Target, a rubrerythrin diiron-binding domain-containing protein: MNSTETILTDIEKKLDSLRKLYLEAKGKVFHPLCQKVFEVLAKEKEKHLERIKEIKASMKKGKSWIVDRWLWDVGQGIPNPLTRLSEFSNLPLCTAEELKWLDETMEKEEKFYHFMDEKVKKALQPLVKRFYLSLAYESRGCYLLLLETKDCLAHPELWQQRIEAVFIDGV

Starting design, a 66-residue minibinder: SEEEEELAEENEFAAAFLNLLRERLAEEFGITGSPSEIVDAALENFDLPFERDDFKYVIAYEEARQ

The two are predicted to dock like this:
Amino acid sequence: MNSTETILTDIEKKLDSLRKLYLEAKGKVFHPLCQKVFEVLAKEKEKHLERIKEIKASMKKGKSWIVDRWLWDVGQGIPNPLTRLSEFSNLPLCTAEELKWLDETMEKEEKFYHFMDEKVKKALQPLVKRFYLSLAYESRGCYLLLLETKDCLAHPELWQQRIEAVFIDGV
Amino acid sequence: SEEEEELAEENEFAAAFLNLLRERLAEEFGITGSPSEIVDAALENFDLPFERDDFKYVIAYEEARQ
Repeated sequence: MNSTETILTDIEKKLDSLRKLYLEAKGKVFHPLCQKVFEVLAKEKEKHLERIKEIKASMKKGKSWIVDRWLWDVGQGIPNPLTRLSEFSNLPLCTAEELKWLDETMEKEEKFYHFMDEKVKKALQPLVKRFYLSLAYESRGCYLLLLETKDCLAHPELWQQRIEAVFIDGV
Repeated sequence: SEEEEELAEENEFAAAFLNLLRERLAEEFGITGSPSEIVDAALENFDLPFERDDFKYVIAYEEARQ
């Protein structure tokens, strides 16, 4: 059994579990900002999954997945709904349900980050190490978006400040 | 040894990744070439989170197999 193929399969399972969790969270919350954040994050995990599937298919010779977009755009940034806060005027109050799902998804994303960080430390081949690191960084980006969303919902004055900052900076 | 087996398996992963880049360059740009040329073209045409030095061992590995 190829231990690297086993690791890739484990990564694939964890990414798919995160994708499904984000979709479930989107379906359970009513706050439009949370719904959009969870939707964006589910799409990010699908991009990560396509990357893994393409590599695994190449390792088996002759199978590759066709994707609409190259998924190696790590660092291009996750579409951040918080930069478009003006689209969320007249938002309902945040409930315990939103906070629950934000906390649960943050916990699972943090566990994935630590899983990838351990693989980085153990990898011997520099390209493999860098590949695992890219997944860890992308996971950290997802975590930070969740944290930022939670802070905005828990502190309405912070949300108001971000709206005003967007007007001032033209962003 | 276990370390040697792990490196060999990681080299197979790295070779698979290089092959993916080769296939995508051929499909999208009609670009082919040596392992070194494929890496240079991939870094130029794709927004990858890698530097050329990240590929030096897989380039050597593939060139030794030719």

The site combines a largely nonpolar helical surface, including target L8, I55, M59, L127, V128 and F131, with a loop carrying A123, L124 and Q125. The binder lays its first helix across it, while a loop and its third helix sit near target P126, L127 and R130. All structures here are generated by a model, and all binding effects are predicted from them, not measured. Each variant is built on the incumbent, the best design so far, and compared with it.

## Variant 1: E6Q

Could E6Q give the binder a tighter hold on the target?

Prediction: Yes, a tighter hold. Binder E6 only grazes target L124, whereas Q6 packs against it and hydrogen-bonds to the backbone of K122. Glutamine keeps glutamate's reach, drops the charge and adds a hydrogen-bond donor, which probably suits this exposed backbone. Q6 joins the incumbent.

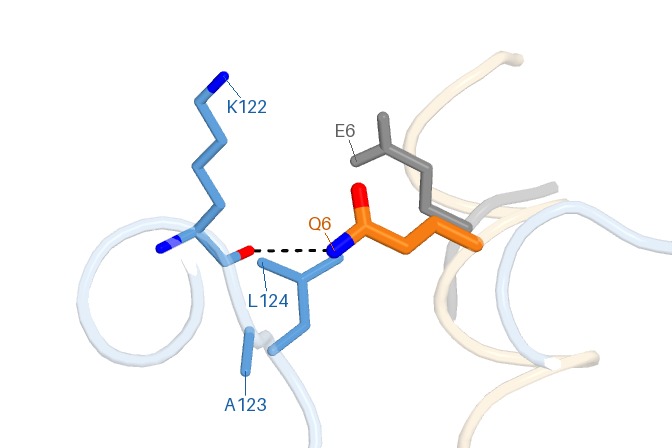
E6Q beside target K122, A123 and L124, with the old side chain in gray, the new one in orange and target residues in blue. Only one of the repeated predictions is pictured each time, with dashes for its possible hydrogen bonds; a bond that most other predictions lack is treated as absent in the text.

## Variant 2: E10L

Would the E10L variant be preferred over the incumbent for engaging the target?

Prediction: No, the incumbent binds far better. Binder E10 lies against target A123 to Q125 and V128, hydrogen-bonding to the backbone of L124 and Q125. With leucine, the binder cannot be placed reliably. A nonpolar side chain cannot make those bonds, which suggests they anchor the helix. E10 stays.

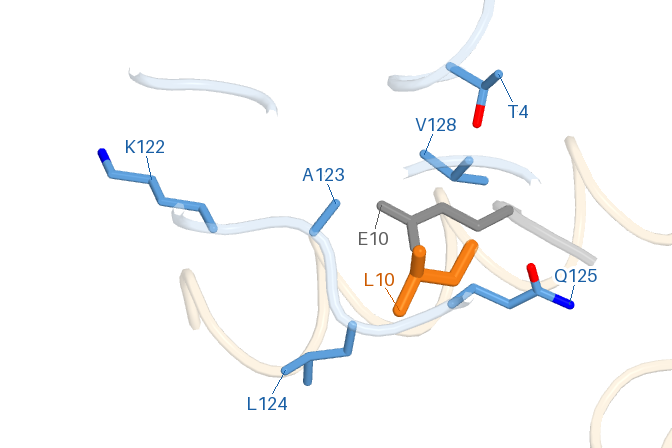
E10L near target A123, L124, Q125 and V128.

## Variant 3: Q6I and V58W

Are Q6I and V58W together a help, a hindrance, or neither for binding?

Prediction: A large hindrance. No dependable complex emerges. Isoleucine cannot repeat Q6's hydrogen bond to target K122, and tryptophan adds bulk where binder V58 only brushes target Q125 and L127. Either swap could be responsible, and neither is kept.

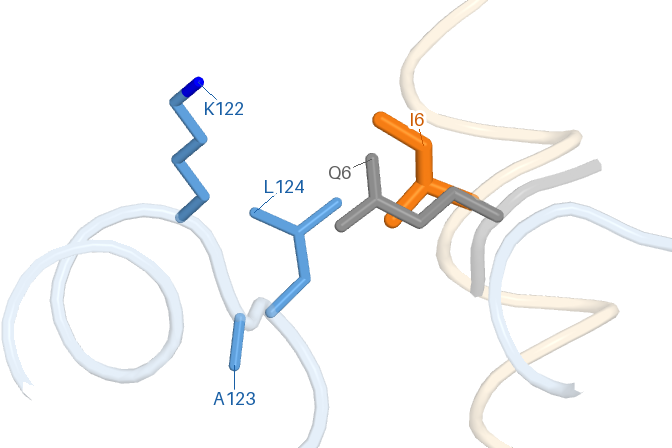
Q6I near target K122, A123 and L124.

## Variant 4: L20S and E23D

Could L20S with E23D tighten the binder's hold?

Prediction: Yes, the hold tightens. Binder L20 packs against target E54, I55, S58 and W72. S20 instead meets the target's S64 to I66 stretch, hydrogen-bonding to the backbone of W65 and I66. Binder D23 keeps E23's bond to target S64. Elsewhere, binder N11 gains a bond to target Q125, while binder A16 loses target S58. A small hydroxyl side chain may let the target loop settle close, though neither swap is isolated. Both join the incumbent.

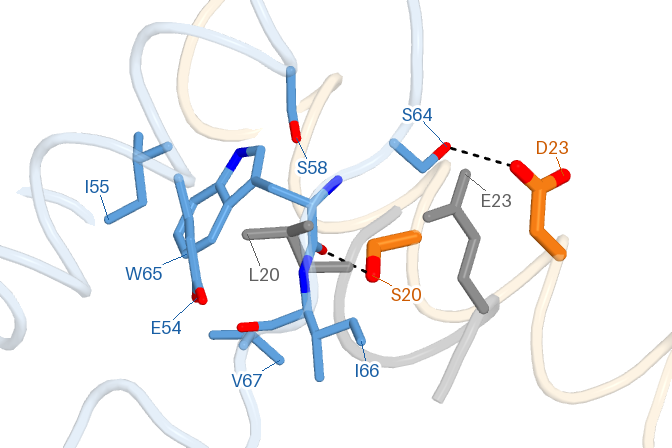
L20S and E23D with target E54, I55, S58 and S64 to V67.

## Variant 5: E3R and Q6L

Would a variant with E3R and Q6L engage the target better than the incumbent?

Prediction: No, the incumbent binds better. Binder R3 packs on target L124, which E3 hardly reaches. Binder L6 also packs there but gives up the hydrogen bond to target K122. Losing that bond may outweigh the added packing, although the charge reversal at position 3 could also matter. Both swaps are dropped.

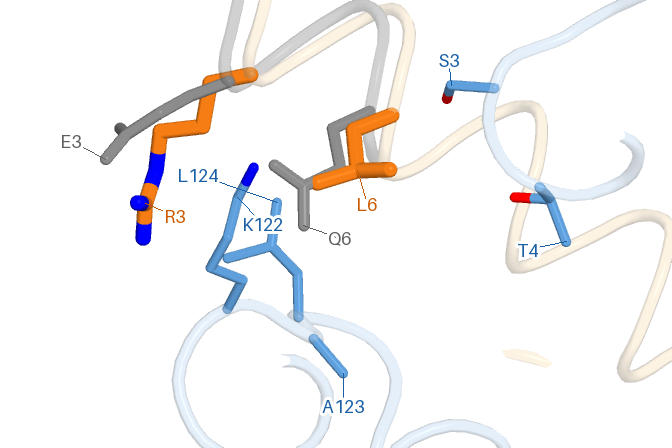
E3R and Q6L near target S3, T4, K122 and L124.

## Variant 6: F13Y and F55L

What is the verdict on F13Y with F55L: help, hindrance or neither?

Prediction: A severe hindrance. Binder F13 sits in a largely nonpolar pocket lined by target T4, L8, I55, M59, W65, W70, V128 and F131, and binder F55 rests on target L127. The variant has no trustworthy placement. Burying a tyrosine hydroxyl may be costly, but so may shrinking position 55. Both phenylalanines stay.

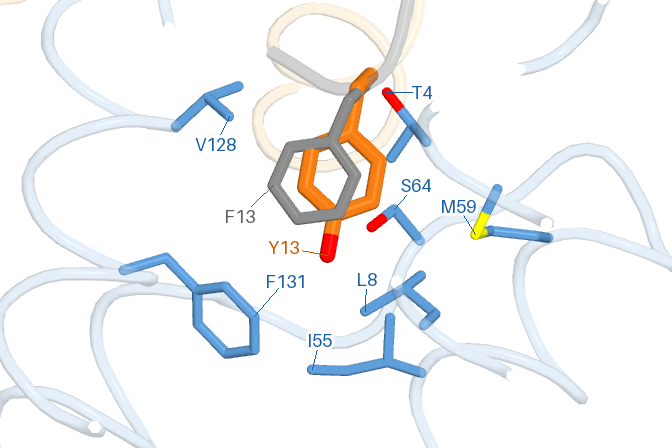
F13Y among target L8, I55, M59, V128 and F131.

## Variant 7: S20D and D23E

Could S20D and D23E give the binder a firmer grip?

Prediction: No, a looser one. Binder D20 still lies against target S64 to I66 but loses serine's hydrogen bonds. Binder E23 loses the bond to target S64 and merely skims K63. Unlike serine, charged aspartate cannot donate a hydrogen bond, which may matter beside this backbone, though the swaps are not separated. S20 and D23 remain.

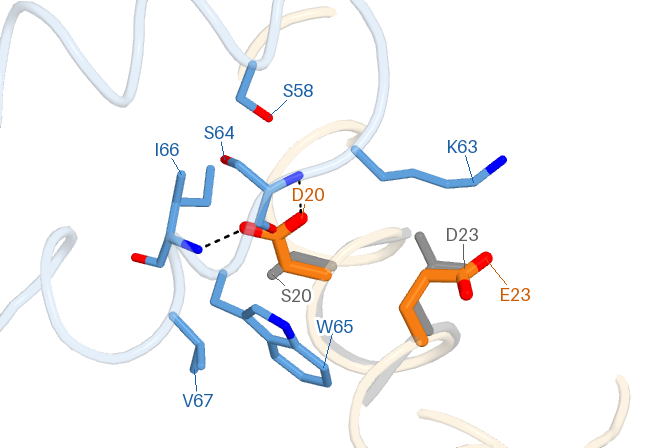
S20D and D23E beside target K63 to V67.

## Variant 8: E9I

Would the E9I variant be preferred over the incumbent?

Prediction: No; neither binds better. Binder E9 packs on target N2 and hydrogen-bonds to S3. I9 packs on N2 and T4 and bonds to T4 through its own backbone. The new contacts seem to offset the old, suggesting that the target's N-terminus accepts either chemistry. The incumbent keeps E9.

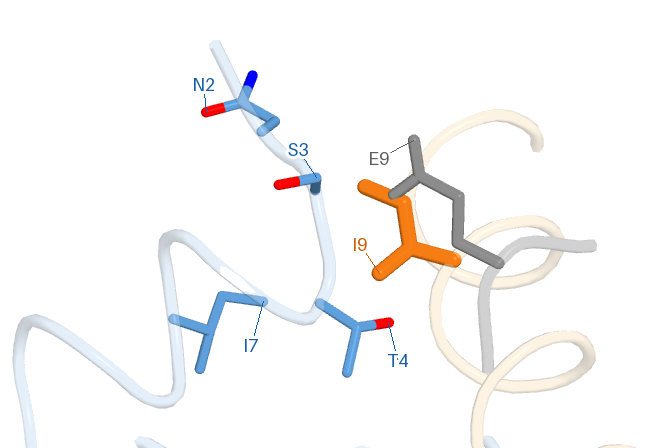
E9I near target N2, S3 and T4.

## Variant 9: E9Q and F55Y

Do E9Q and F55Y help binding, hinder it, or do neither?

Prediction: They hinder it. Binder Q9 preserves the hydrogen bonds to target S3, and binder Y55 still rests on target L127. Elsewhere, some packing is gained, while binder F17 loses target W70. These contacts offer no clear explanation, and neither swap is kept.

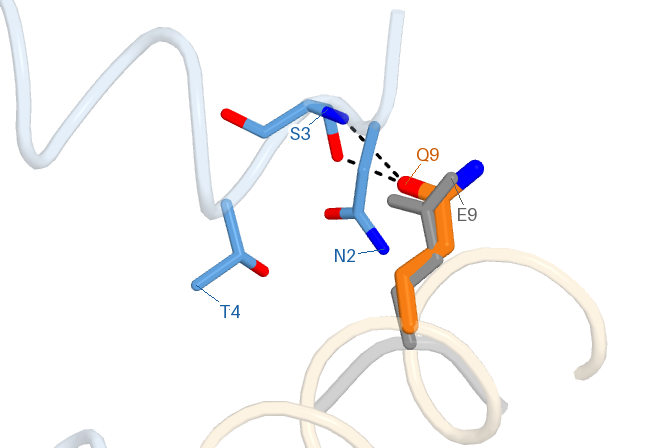
E9Q beside target N2, S3 and T4.

## Variant 10: Q6M and F13W

Could Q6M with F13W strengthen the hold on the target?

Prediction: No, the hold weakens. Binder M6 lacks the hydrogen bond to target K122 and hardly reaches L124. Binder W13 retains target T4, L8, V128 and F131 but loses I55, M59, W65 and W70. The larger ring may fit the pocket poorly, but either swap could contribute. Both are dropped.

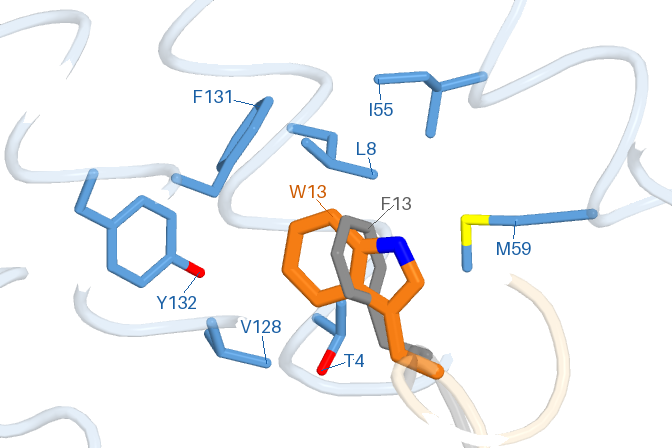
F13W among target T4, L8, I55, M59, V128 and F131.

## Variant 11: F17D

Would the F17D variant outdo the incumbent in engaging the target?

Prediction: No, the incumbent binds better. Binder F17 packs against target W65, V67, W70 and L127. D17 hydrogen-bonds to the backbone of I66 and V67 but loses the tryptophans and L127. The new bonds apparently cannot repay the lost aromatic packing and the cost of a charge among nonpolar groups. F17 stays.

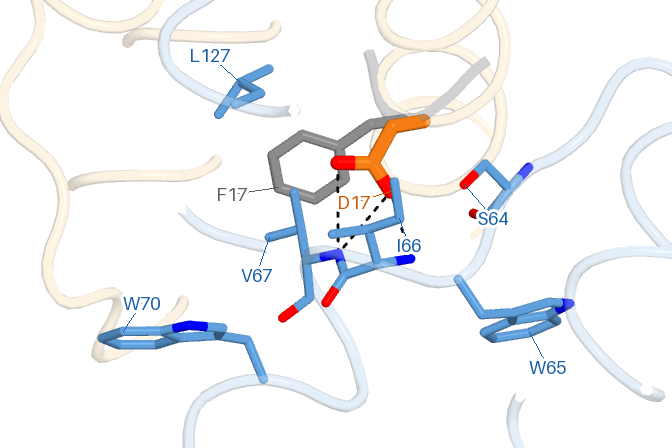
F17D near target W65, I66, V67, W70 and L127.

## Variant 12: L7Y and F13W

Are L7Y and F13W a help, a hindrance, or neither?

Prediction: A hindrance. Binder Y7 keeps target L124 but loses Q125, as does binder N11. Binder W13 loses target L8, I55, W65 and W70. Tryptophan again covers less of the pocket than phenylalanine, hinting at a shape mismatch, though it is again paired with another swap. The incumbent stands.

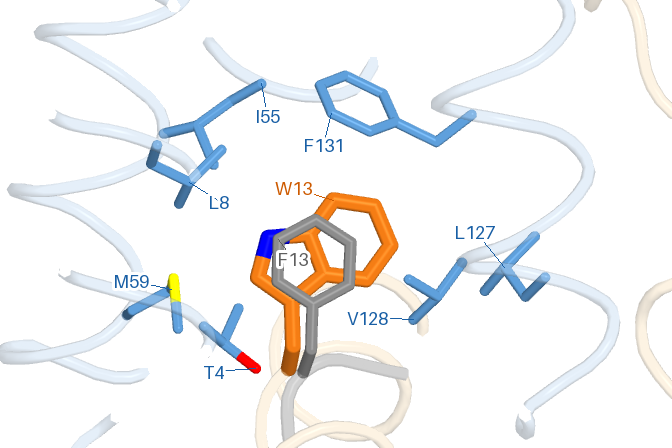
F13W with target T4, L8, I55, M59, V128 and F131.

## Variant 13: A16V

Could A16V give the binder a tighter hold?

Prediction: Yes, a tighter hold. Binder A16 scarcely reaches target S64 and W65, while V16 packs against M59 and W65. Valine's extra methyl groups probably fill space beside these nonpolar residues, outweighing binder F17's lost contact with target W70. V16 joins the incumbent.

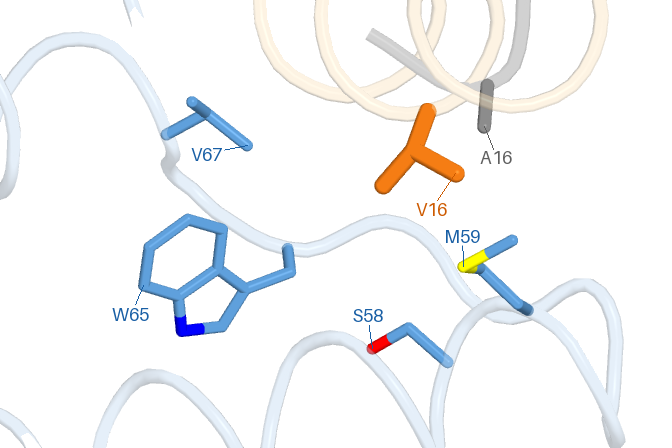
A16V near target S58, M59, W65 and V67.

## Variant 14: L21K

Would the L21K variant be favored over the incumbent?

Prediction: No, the incumbent binds far better. Binder L21 packs against target D68, and K21 forms a salt bridge with it. That looks attractive, so the contacts alone do not explain the drop. Leucine's nonpolar bulk may help seat the helix in a way lysine cannot. L21 stays.

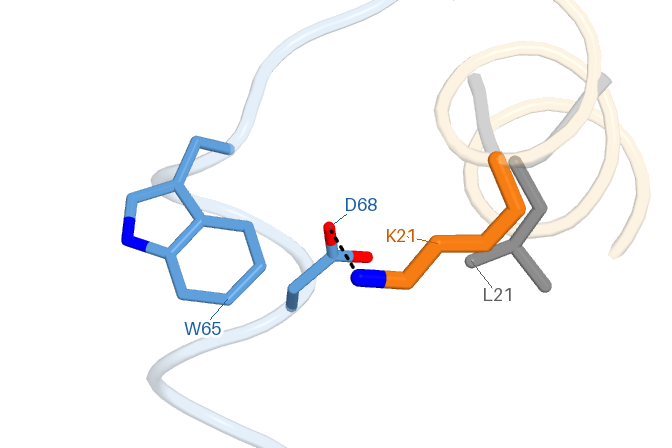
L21K near target W65 and D68, with the old binder laid onto the new pose.

## Variant 15: E9I and A15S

What is the verdict on E9I with A15S: help, hindrance or neither?

Prediction: A large help. Binder I9 trades glutamate's hydrogen bonds to target S3 for packing on M1. Position 15 makes no lasting target contact as alanine or serine. Binder Q6, F13 and A14 gain packing on target M1, W70 and Q125, respectively. Meanwhile, binder S20 and D23 lose hydrogen bonds to target W65 and S64, and binder R24 loses a salt bridge with target D68.

The interface may have resettled around better packing. E9I alone made no clear difference on an earlier incumbent, and A15S is untested alone, so the credit belongs to the pair. Both are carried forward.

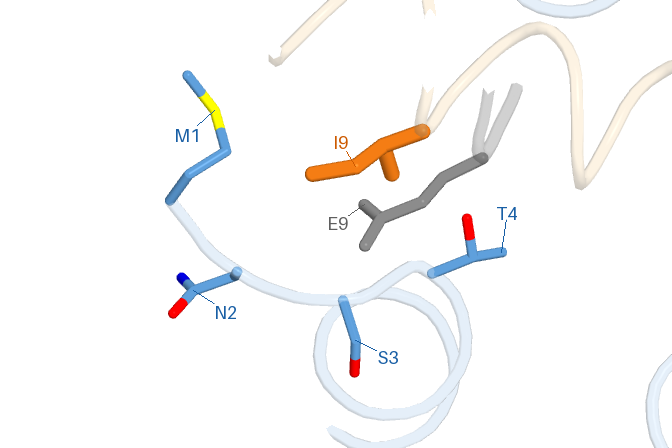
E9I beside target M1 to T4.

## Variant 16: F13L

Could F13L tighten the binder's grip?

Prediction: No, the grip loosens. Binder L13 keeps target T4, V128 and F131 but loses L8, I55, M59 and W70. Binder V16 and F17 also lose packing, while binder I9 and E12 gain hydrogen bonds to target T4. This single swap suggests that being nonpolar is not enough: the pocket seems to need phenylalanine's size and shape. F13 stays.

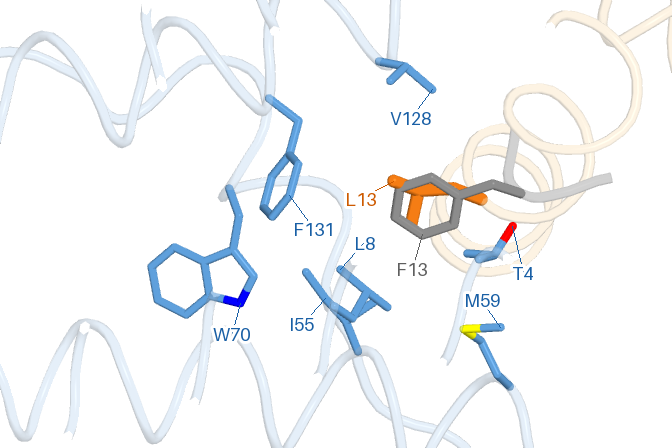
F13L among target L8, I55, M59, W70, V128 and F131.

## Variant 17: L21N

Would the L21N variant be preferred over the incumbent?

Prediction: No, the incumbent binds far better. Binder L21 now packs against target W65 and V67, whereas N21 meets W72. Binder F13, V16 and F17 lose target M59, I66 and V67, respectively. With both lysine and asparagine faring badly, leucine's nonpolar side chain seems to support packing along the helix. L21 stays.

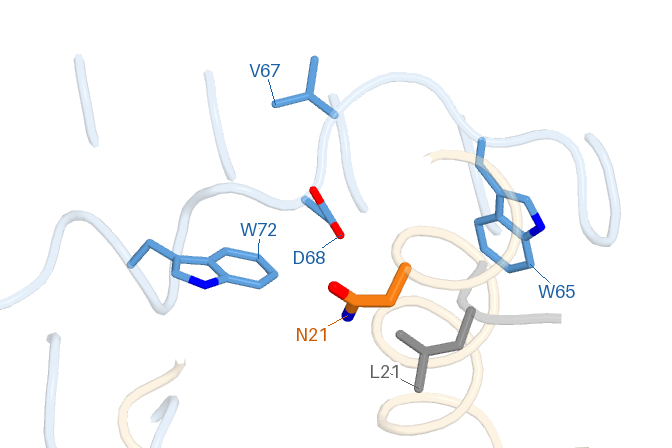
L21N near target W65, V67, D68 and W72.

## What this target wants

The best design overall is variant 15, carrying E6Q, E9I, A15S, A16V, L20S and E23D. It is predicted to bind far better than the start, with a confidently modelled interface.

Final sequence: SEEEEQLAIENEFASVFLNSLRDRLAEEFGITGSPSEIVDAALENFDLPFERDDFKYVIAYEEARQ

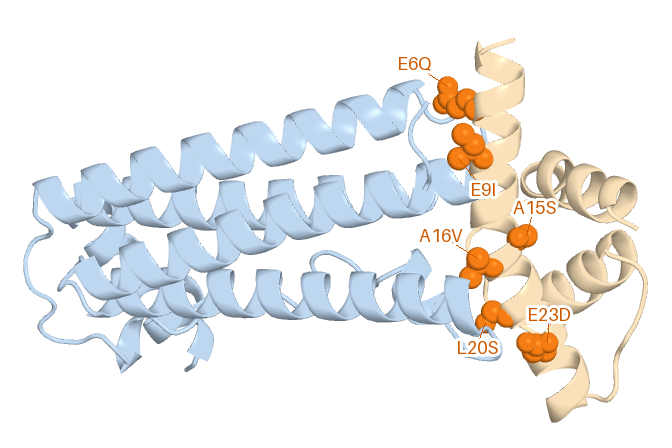
The final complex, with the target in pale blue, the binder in pale orange and side chains that differ from the start as orange spheres.

The predictions favor a nonpolar face on the binder's first helix: F13 in the pocket around target L8, I55, M59 and F131, V16 against target M59, F17 against target V67 and W70, and L21 against target W65 and V67.

They also favor polar side chains where the target exposes backbone: binder Q6 at target K122, binder E10 at target L124 and Q125, and, on evidence from paired swaps, binder S20 at target S64 and I66. Binder I9 is favored in combination with S15, and binder F50 and F55 add packing on target L127.

The predictions argue against leucine at binder position 10, resizing F13, or replacing F17 or L21 with polar residues, even when a new hydrogen bond or salt bridge appears. Nonpolar residues at position 6 and replacements for F55 also fare poorly, though only in paired swaps.